User: The target is a YtkA-like domain-containing protein from Nocardia: MVVSATSARHSVVLTASNLRVGTTTVELDVKDAQGQPAAPDQVRVEPVMAMMGHAIGAVVATPTEAGHFRAEGVALTMTGQWQITVTLVDRGGTDRLSVPVQVGT

The starting antibody Fv is: VH: EVQLQQSGPELVKPGASVKVSCKASGYTFTSDGIYWVKQSHGKSLEWIGYIRLKTGVTSYNQKFKGKATLTVDKSSSTAFMHLNSLTSEDSAVYYCARRSYGKDKLYAYWGQGTSVTVSS VL: DIVLTQSPASLAVSLGQRATISCKASQSLLLQTKNFLNWYQQKPGQPPKLLIYAASTLQSAIPARFSGSGSGTDFTLNIHPVQEEDAATYYCQQSRATPLTFGGGTKLEIK

The predicted pose of the binder on its target:
């Protein structure tokens, strides 16, 4: 699965190893507004189900190389429609992007 | 037994173009990226850019923007580097390298190199 | 661009002794808890071979006589005890920021 989101400050291409109930690994390619790989100080990945109203649990993604981040053990507890919220923290503040995903059986 | 097989040596004239291939075989990784590196004779290595095999996401060294174009054919697990408008400054060995993150370990695999010689 | 300065440019070390190679970065390579500095070995006619990543983590199948240390801007590769097959050129490389950059190399000879 490959999905993307763009804000005024960043673009993110998100890849998940699988979208089934359980845990998944999420990988991110993060670019700044100029299209260059970005190195925010922290990247959080937070699966959110609309019926719950907020995040089930955030995972701090580990940087793997310039612009690339990896979050292991991202929990998807039910089938259905989710949003994966990506929070990027740097010296200029906090940016948030969300991508819709469908979780199956 | 992951292997990267690069295309053979190229001898070309100034102004020509070349397309270097890098075919991946063996184990497949979900986070695969192909990096391209230039090494002029007797000199250090220069990073050209990368391309993600699964997504086609690219990043280029500004020095090589306009010179190099990276593409991927997902069905054949082959990455390509196109070099245009060749000059003698482009004569070098070009490597592709596959960096992948497995469950517990970083993997790094390098192609054998492709010699490109630009002469009149 | 992050500049990596290796020293020395070359060294000769007796069999069984210690080789020490320095790599200094123009900017910190630390992001969160990781230092994005790798070490490669290259022999003539061969591609580079990854020895160490994240400053100090030994790549699979690399002998324990190779070790890396350092943080931030100052990094060291140690080879102890040096063996004949260690004659090669060694490069540091950073992946903290694009463009990815390499040091100028250090040629190790066995005397």
């Amino acid at each position: 699965m490959v999905v993307s989101a763009t804000s005024a400050r960043h673009s993110v291409v998100l890849t998940a190893s699988n979208l089934r109930v359980g845990t998944t690994t999420v990988e991110l390619d993060v670019k700044d507004a100029q299209g260059q790989p970005a190195a925010p100080d922290q990247v959080r990945v937070e699966p959110v189900m609309a019926m719950m109203g907020h995040a089930i649990g955030a995972v701090v993604a580990t940087p793997t190389e310039a612009g690339h981040f990896r979050a292991e053990g991202v929990a998807l507890t039910m089938t259905g429609q989710w949003q994966i919220t990506v929070t990027l923290v740097d010296r200029g503040g906090t940016d948030r992007l969300s991508v819709p995903v469908q979780v199956g059986t | 037994e992951v292997q990267l097989q690069q295309s053979g040596p190229e001898l070309v004239k100034p102004g020509a173009s070349v397309k270097v291939s890098c075919k991946a075989s063996g184990y497949t990784f979900t986070s695969d990226g192909i990096y391209w590196v230039k090494q002029s004779h007797g000199k250090s290595l220069e990073w050209i850019g990368y391309i993600r095999l699964k997504t086609g996401v690219t990043s280029y060294n500004q020095k090589f923007k306009g010179k190099a174009t990276l593409t991927v054919d997902k069905s054949s697990s082959t990455a390509f580097m196109h070099l245009n408008s060749l000059t003698s400054e482009d004569s070098a060995v070009y490597y592709c390298a596959r960096r992948s993150y497995g469950k517990d370990k970083l993997y790094a695999y390098w192609g054998q190199g492709t010699s490109v010689t630009v002469s009149s | 661009d992050i500049v990596l300065t290796q020293s020395p440019a070359s060294l000769a070390v007796s069999l069984g002794q210690r080789a020490t190679i320095s790599c200094k970065a123009s900017q910190s390579l630390l992001l969160q808890t990781k230092n994005f500095l790798n070490w490669y070995q290259q022999k003539p006619g061969q591609p580079p071979k990854l020895l160490i990543y994240a400053a100090s983590t030994l790549q699979s199948a690399i002998p324990a006589r190779f070790s890396g240390s350092g943080s931030g801007t100052d990094f060291t590769l140690n080879i102890h005890p040096v063996q004949e097959e260690d004659a090669a050129t060694y490069y540091c490389q950073q992946s903290r920021a694009t463009p990815l950059t390499f040091g100028g190399g250090t040629k190790l000879e066995i005397k």

Where does it sit?

Reply: It lies across several target strands and their neighbouring loops. VH covers Val2, Val13 and Asp29, VL reaches Asp41 and Pro63, and both meet at Thr64 and Glu65. All structures and binding effects here are model predictions, not experimental findings.

Numbering is sequential along each chain. Binder residues carry a VH or VL label, and unlabelled residues belong to the target. Each candidate is built on the best design so far, called the reference, and compared with it.

User: What does VH T55S do?

Reply: VH Thr55, in CDR-H2, rests against Val2. With serine, predicted affinity rises sharply, and this becomes the reference. The Val2 contact persists, and VH Ser31 now meets Glu27. Removing a methyl group may let the loop settle better, though the contacts hardly explain so large a gain.

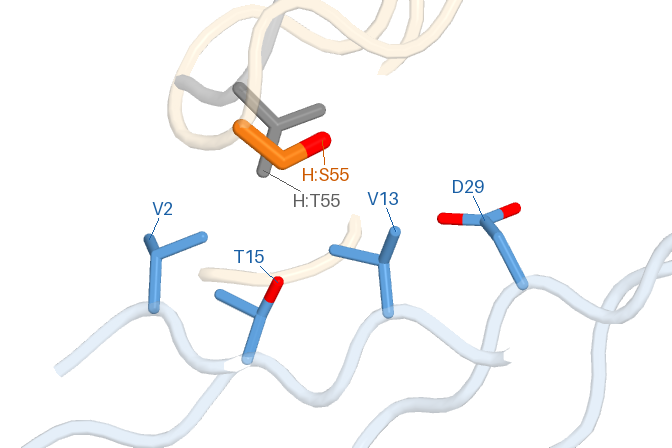
VH T55S near Val2, Val13 and Asp29, with the old side chain gray, the new one orange and target residues blue. Each close-up shows one of several predicted models, with close polar atoms joined by dashes; some don't hold up in repeat predictions, and the text doesn't count them.

User: How about VH Y101S with VL K34I?

Reply: VH Tyr101, in CDR-H3, lies against Thr64 and Glu65 and hydrogen-bonds to Glu65, the Thr64 backbone and, through its own backbone, Arg70. VL Lys34, in CDR-L1, touches Thr62. Predicted affinity falls steeply, so the reference stands. Both new residues only graze the target, and VH Arg52 loses its salt bridge to Glu65. New contacts elsewhere with His68 and Glu65 apparently cannot compensate. This pair alone cannot show which change is responsible.

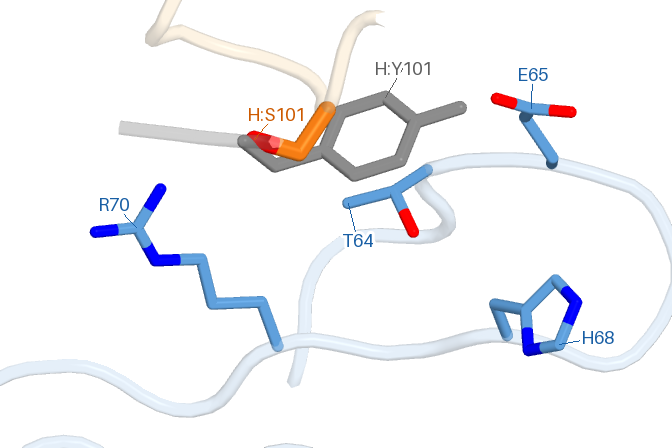
VH Y101S beside Thr64, Glu65, His68 and Arg70.

User: And VH S55W/R99N?

Reply: VH Ser55 touches Val2, while VH Arg99, in CDR-H3, forms a salt bridge with Glu65. The candidate is far inferior by the score and is dropped. It has no reliably modelled placement, so its contacts are unknown. Crowding by tryptophan and loss of the charge pair are both plausible causes.

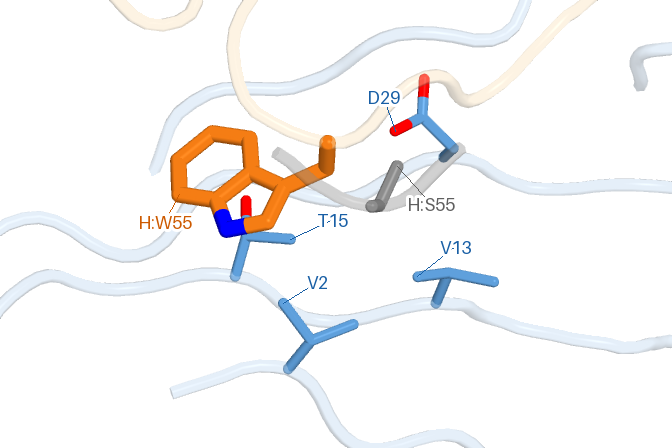
VH S55W with Val2, Val13, Thr15 and Asp29.

User: What happens with VH Y101S alone?

Reply: This removes the tyrosine contacting Thr64, Glu65 and Arg70 while leaving VL intact. Predicted affinity decreases greatly, and tyrosine stays. Serine merely brushes Glu27 and Arg70. This change suffices for a large loss, probably because serine keeps a hydroxyl but lacks the ring's reach and packing surface.

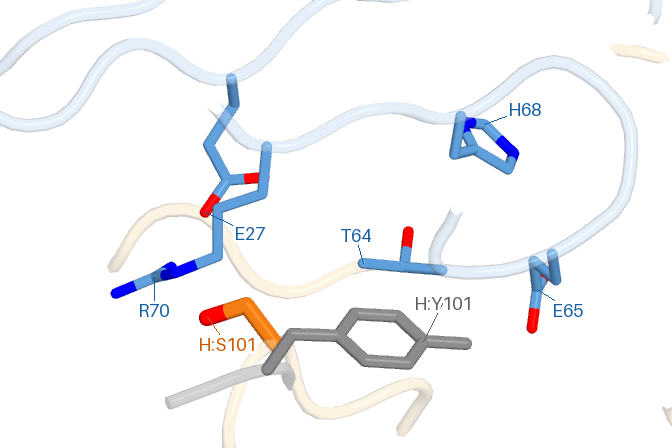
VH Y101S among Glu27, Thr64, Glu65, His68 and Arg70.

User: What about VH S59G?

Reply: In the reference, VH Ser59 of CDR-H2 only skims Pro37. Predicted affinity is essentially unchanged, and the change is not kept. Glycine skims Pro37 too, suggesting that the serine side chain contributes little.

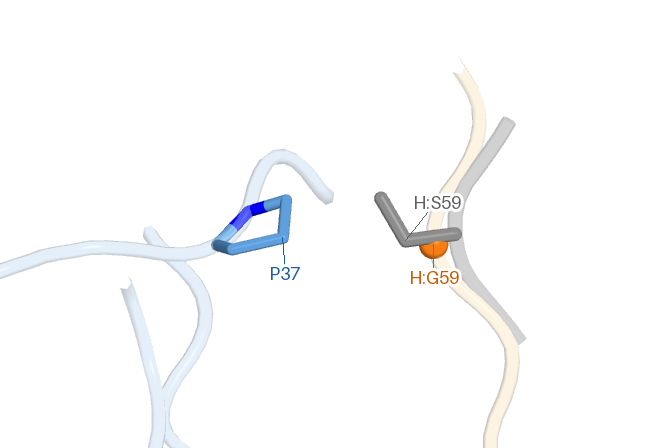
VH S59G next to Pro37.

User: How does VH T30P fare?

Reply: VH Thr30, in CDR-H1, leans on Ser17. Predicted affinity increases, making this the reference. Proline lies against Thr15 and Ala16 instead, although VH Tyr101 loses its hydrogen bond to the Thr64 backbone. The nonpolar proline ring may fit this strand surface while restricting the loop's flexibility.

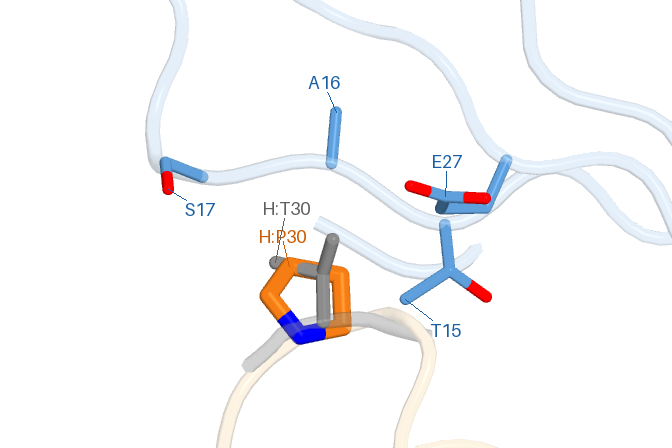
VH T30P alongside Thr15, Ala16, Ser17 and Glu27.

User: What comes of VH G56L with VL L100Y?

Reply: VH Gly56, in CDR-H2, has no consistent target contact, and VL Leu100, in CDR-L3, scarcely reaches Ala66. The pair is superior by the score, and both changes enter the reference. VL Tyr100 nestles against Glu65 and Ala66, hydrogen-bonding to Glu65 and the Ala66 backbone. VH Tyr101 gains contact with His68, while VH Arg99 loses its salt bridge to Glu65. Since VH Leu56 makes no lasting contact, the tyrosine's ring and hydroxyl offer the likelier explanation, but neither change is tested alone.

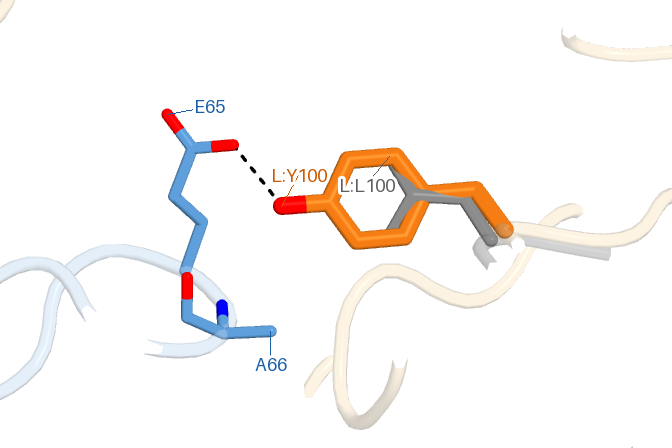
VL L100Y beside Glu65 and Ala66.

User: And VH S59D with VL Q32K?

Reply: VH Ser59 grazes Pro37. VL Gln32, in CDR-L1, touches Asp41 and Pro63 and hydrogen-bonds to the Asp41 backbone. Predicted affinity falls, so neither change is kept. Aspartate rests on Pro37, but lysine hardly reaches Asp41 or Gln42. VH Tyr101 loses its Glu65 hydrogen bond and His68 contact, and VH Lys103 leaves Glu72. A positive charge near an acid may be a poor substitute for a well-placed amide, though the aspartate could also contribute.

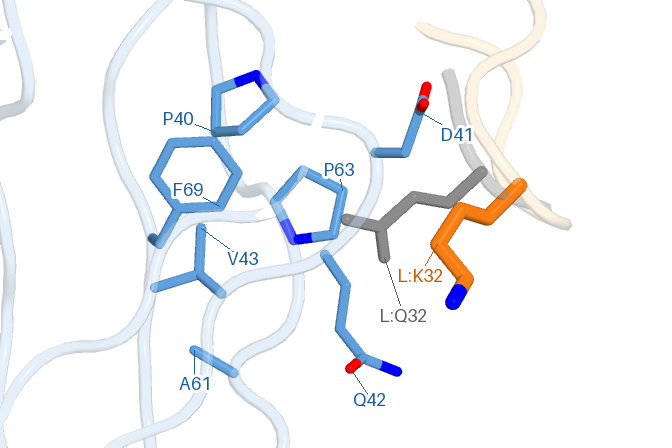
VL Q32K near Asp41, Gln42 and Pro63.

User: What does VL F36I do?

Reply: VL Phe36, in CDR-L1, spans Pro63, Thr64 and Glu65. The candidate is about level by the score, and phenylalanine stays. Isoleucine touches only Thr64, and VL Tyr100 loses its hydrogen bond to Ala66. A smaller hydrophobic side chain seems adequate here despite the reduced contact.

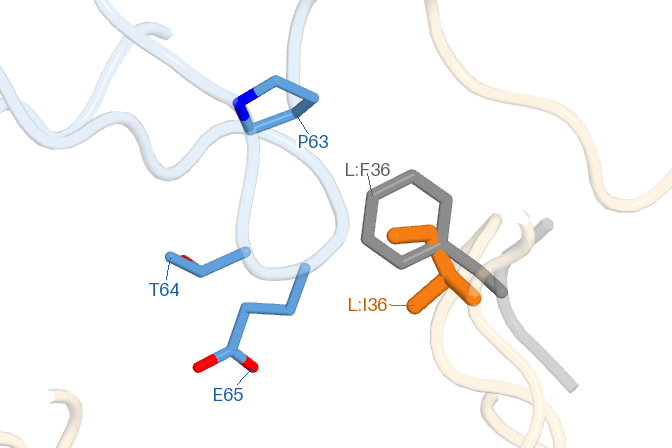
VL F36I with Pro63, Thr64 and Glu65.

User: How about VH S31Y?

Reply: VH Ser31, in CDR-H1, sits against Glu27. Predicted affinity decreases, and the change is discarded. Tyrosine finds no stable partner, VH Pro30 leaves Thr15 and Ala16, and VH Tyr101 loses its hydrogen bond to Glu65. The ring is probably too bulky for the loop to stay seated.

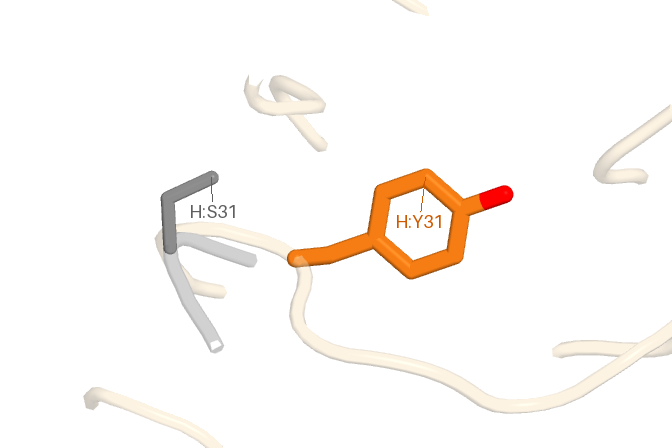
VH S31Y, with the old binder laid onto the new pose and no target residue close enough to draw.

User: What about VH T58N?

Reply: VH Thr58, in CDR-H2, hydrogen-bonds to Lys31 through its own backbone. Predicted affinity holds steady, leaving the reference in place. Asparagine keeps that bond, presumably because it needs no particular side chain. VH Ser31 adds a hydrogen bond to Glu27 and VH Arg52 packs against Asp29, without evident benefit.

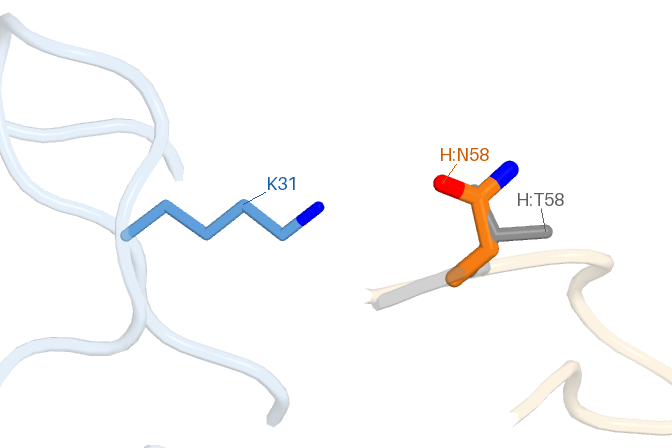
VH T58N next to Lys31.

User: What happens with VH R52H?

Reply: VH Arg52, in CDR-H2, forms salt bridges with Asp29 and Glu65 and touches His68. Predicted affinity falls sharply, so arginine stays. Histidine holds no persistent contact, and the binder shifts, separating VH Pro30 from Thr15 and Ala16 and costing VH Tyr35 its packing against Glu65. Shorter and mostly neutral, histidine probably cannot link the two acids.

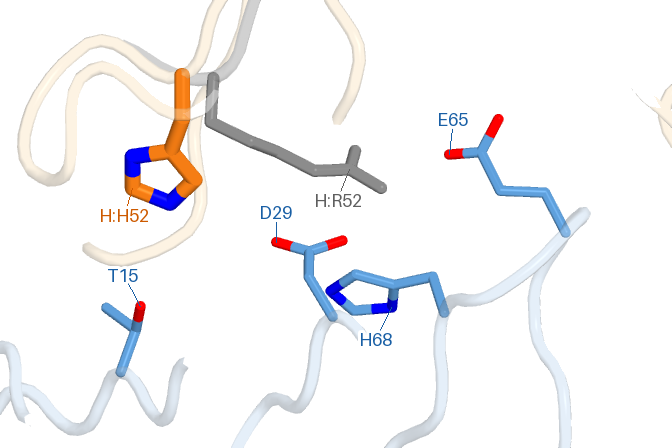
VH R52H among Thr15, Asp29, Glu65 and His68.

User: And VL T98V?

Reply: VL Thr98, in CDR-L3, rests on Pro37. There is no appreciable change in predicted affinity, and threonine is retained. The similarly shaped valine makes the same contact, so shape appears to matter more than the hydroxyl.

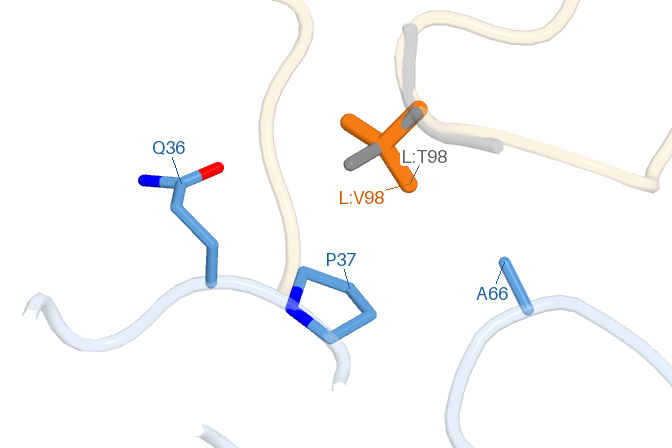
VL T98V near Gln36, Pro37 and Ala66.

User: How does VH V57R fare?

Reply: VH Val57, in CDR-H2, fits against Val13 and Asp29. The candidate is inferior by the score and is set aside. Arginine keeps those contacts and hydrogen-bonds to Ser11 and the Asp29 backbone, but presses close to the positive Lys31. VH Ser31 gains a hydrogen bond to Glu27, while VH Tyr101 loses its bond to Glu65 and VH Lys103 leaves Glu72. Repulsion and bulk may outweigh the added bonds.

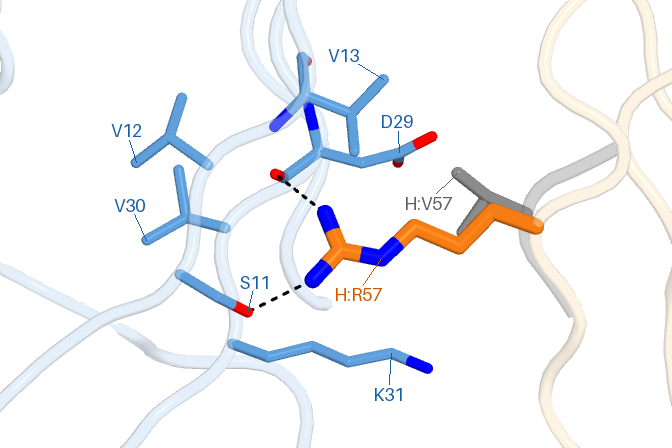
VH V57R with Ser11, Val13, Asp29 and Lys31.

User: What about VH V57N?

Reply: This replaces the same valine, against Val13 and Asp29, with a neutral amide. Predicted affinity decreases, and valine stays. Asparagine hydrogen-bonds to Asp29 and Lys31 but gives up Val13, and VH Lys103 again leaves Glu72. Repulsion cannot explain both replacements, so the position more likely prefers a compact nonpolar group. New hydrogen bonds often only replace ones already made with water.

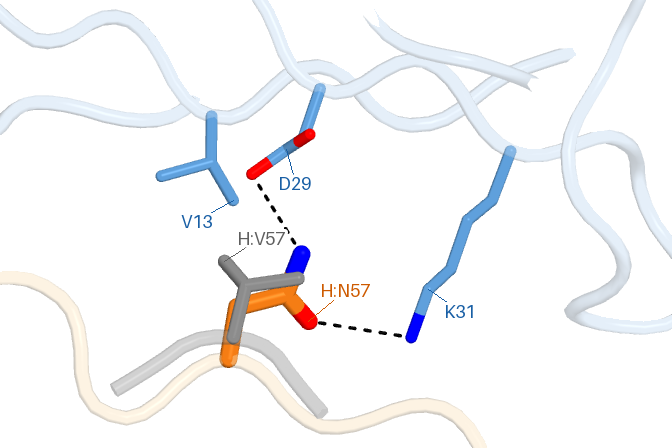
VH V57N beside Val13, Asp29 and Lys31.

User: What comes of VH P30T/S31R?

Reply: VH Pro30 covers Thr15 and Ala16, and VH Ser31 touches Glu27. Predicted affinity falls, so the reference stands. Arginine forms a salt bridge with Glu27 but lies near the like-charged Arg70, and threonine has no regular contact. VH Lys54 picks up Thr15, while CDR-H3 loses contacts with His68 and Glu72. Undoing the earlier proline gain could account for the loss, so arginine's own effect is uncertain.

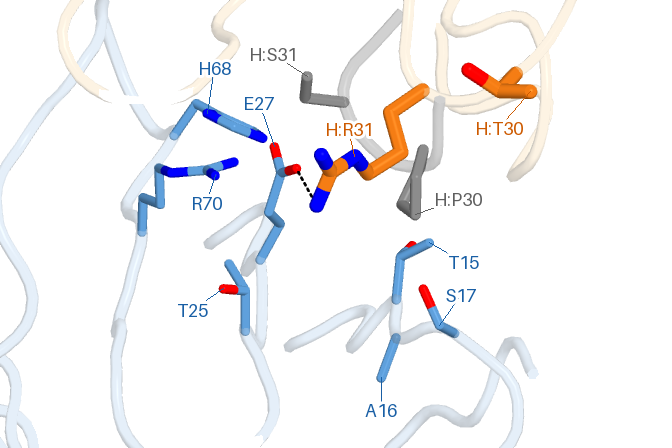
VH P30T/S31R near Thr15, Ala16, Glu27 and Arg70.

User: What does VL K34Y do?

Reply: In the reference, VL Lys34 only brushes Thr62 and Pro63. Predicted affinity stays about the same, and the change is not adopted. Tyrosine lies against both residues, suggesting that extra contact at this spot adds little.

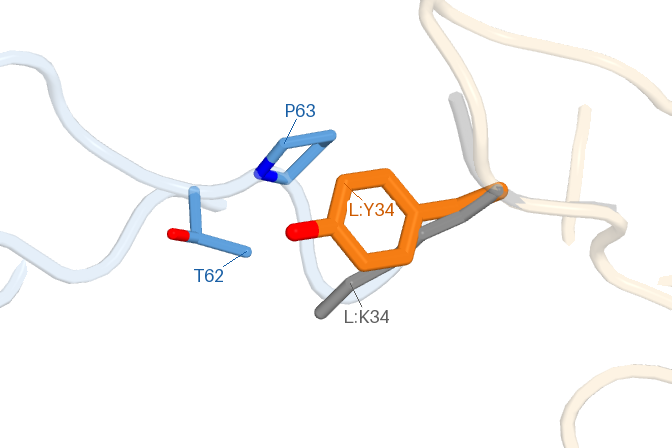
VL K34Y alongside Thr62 and Pro63.

User: Which design is best overall?

Reply: The design carrying VH T30P/T55S/G56L and VL L100Y is best. It is far superior to the start by the score, and its interface is modelled with confidence.

Its sequence is: VH: EVQLQQSGPELVKPGASVKVSCKASGYTFPSDGIYWVKQSHGKSLEWIGYIRLKSLVTSYNQKFKGKATLTVDKSSSTAFMHLNSLTSEDSAVYYCARRSYGKDKLYAYWGQGTSVTVSS VL: DIVLTQSPASLAVSLGQRATISCKASQSLLLQTKNFLNWYQQKPGQPPKLLIYAASTLQSAIPARFSGSGSGTDFTLNIHPVQEEDAATYYCQQSRATPYTFGGGTKLEIK

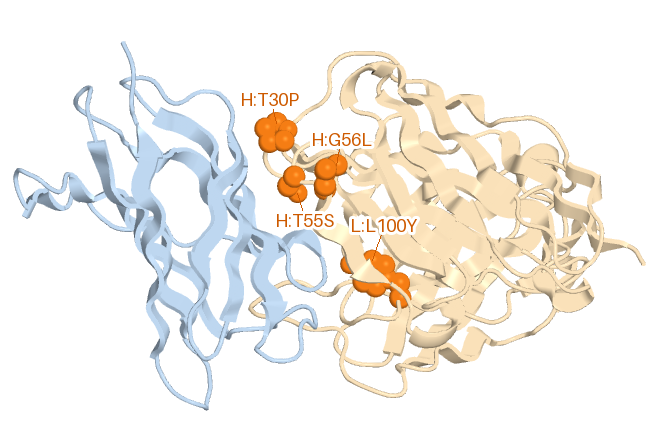
The final complex, with the target pale blue, the binder pale orange and side chains that differ from the start as orange spheres.

User: What does this target want from a binder?

Reply: The predictions favor an interface built around Glu65. The clearest requirements are a long, positive side chain at VH 52, bridging Asp29 and Glu65, and tyrosine at VH 101 for packing and hydrogen bonding. VH Tyr35 and VL Tyr100 also engage Glu65, although the former is never varied and the latter arrives together with VH Leu56.

Around this core, they favor compact residues: proline at VH 30, serine at VH 31 and VH 55, and nonpolar valine at VH 57. VL Gln32, with its bond to the Asp41 backbone, seems worth keeping, on the evidence of a paired change. The single changes at VH 58, VH 59, VL 34, VL 36 and VL 98 are tolerated but bring no clear gain.

They argue against shortening VH Arg52 or VH Tyr101, placing a large ring at VH 31 or possibly VH 55, and making VH 57 polar or charged. Lys31 and Arg70 lie beside target acids, so added positive charge there calls for caution. An extra hydrogen bond or salt bridge is unlikely to raise predicted affinity if it disturbs the existing fit.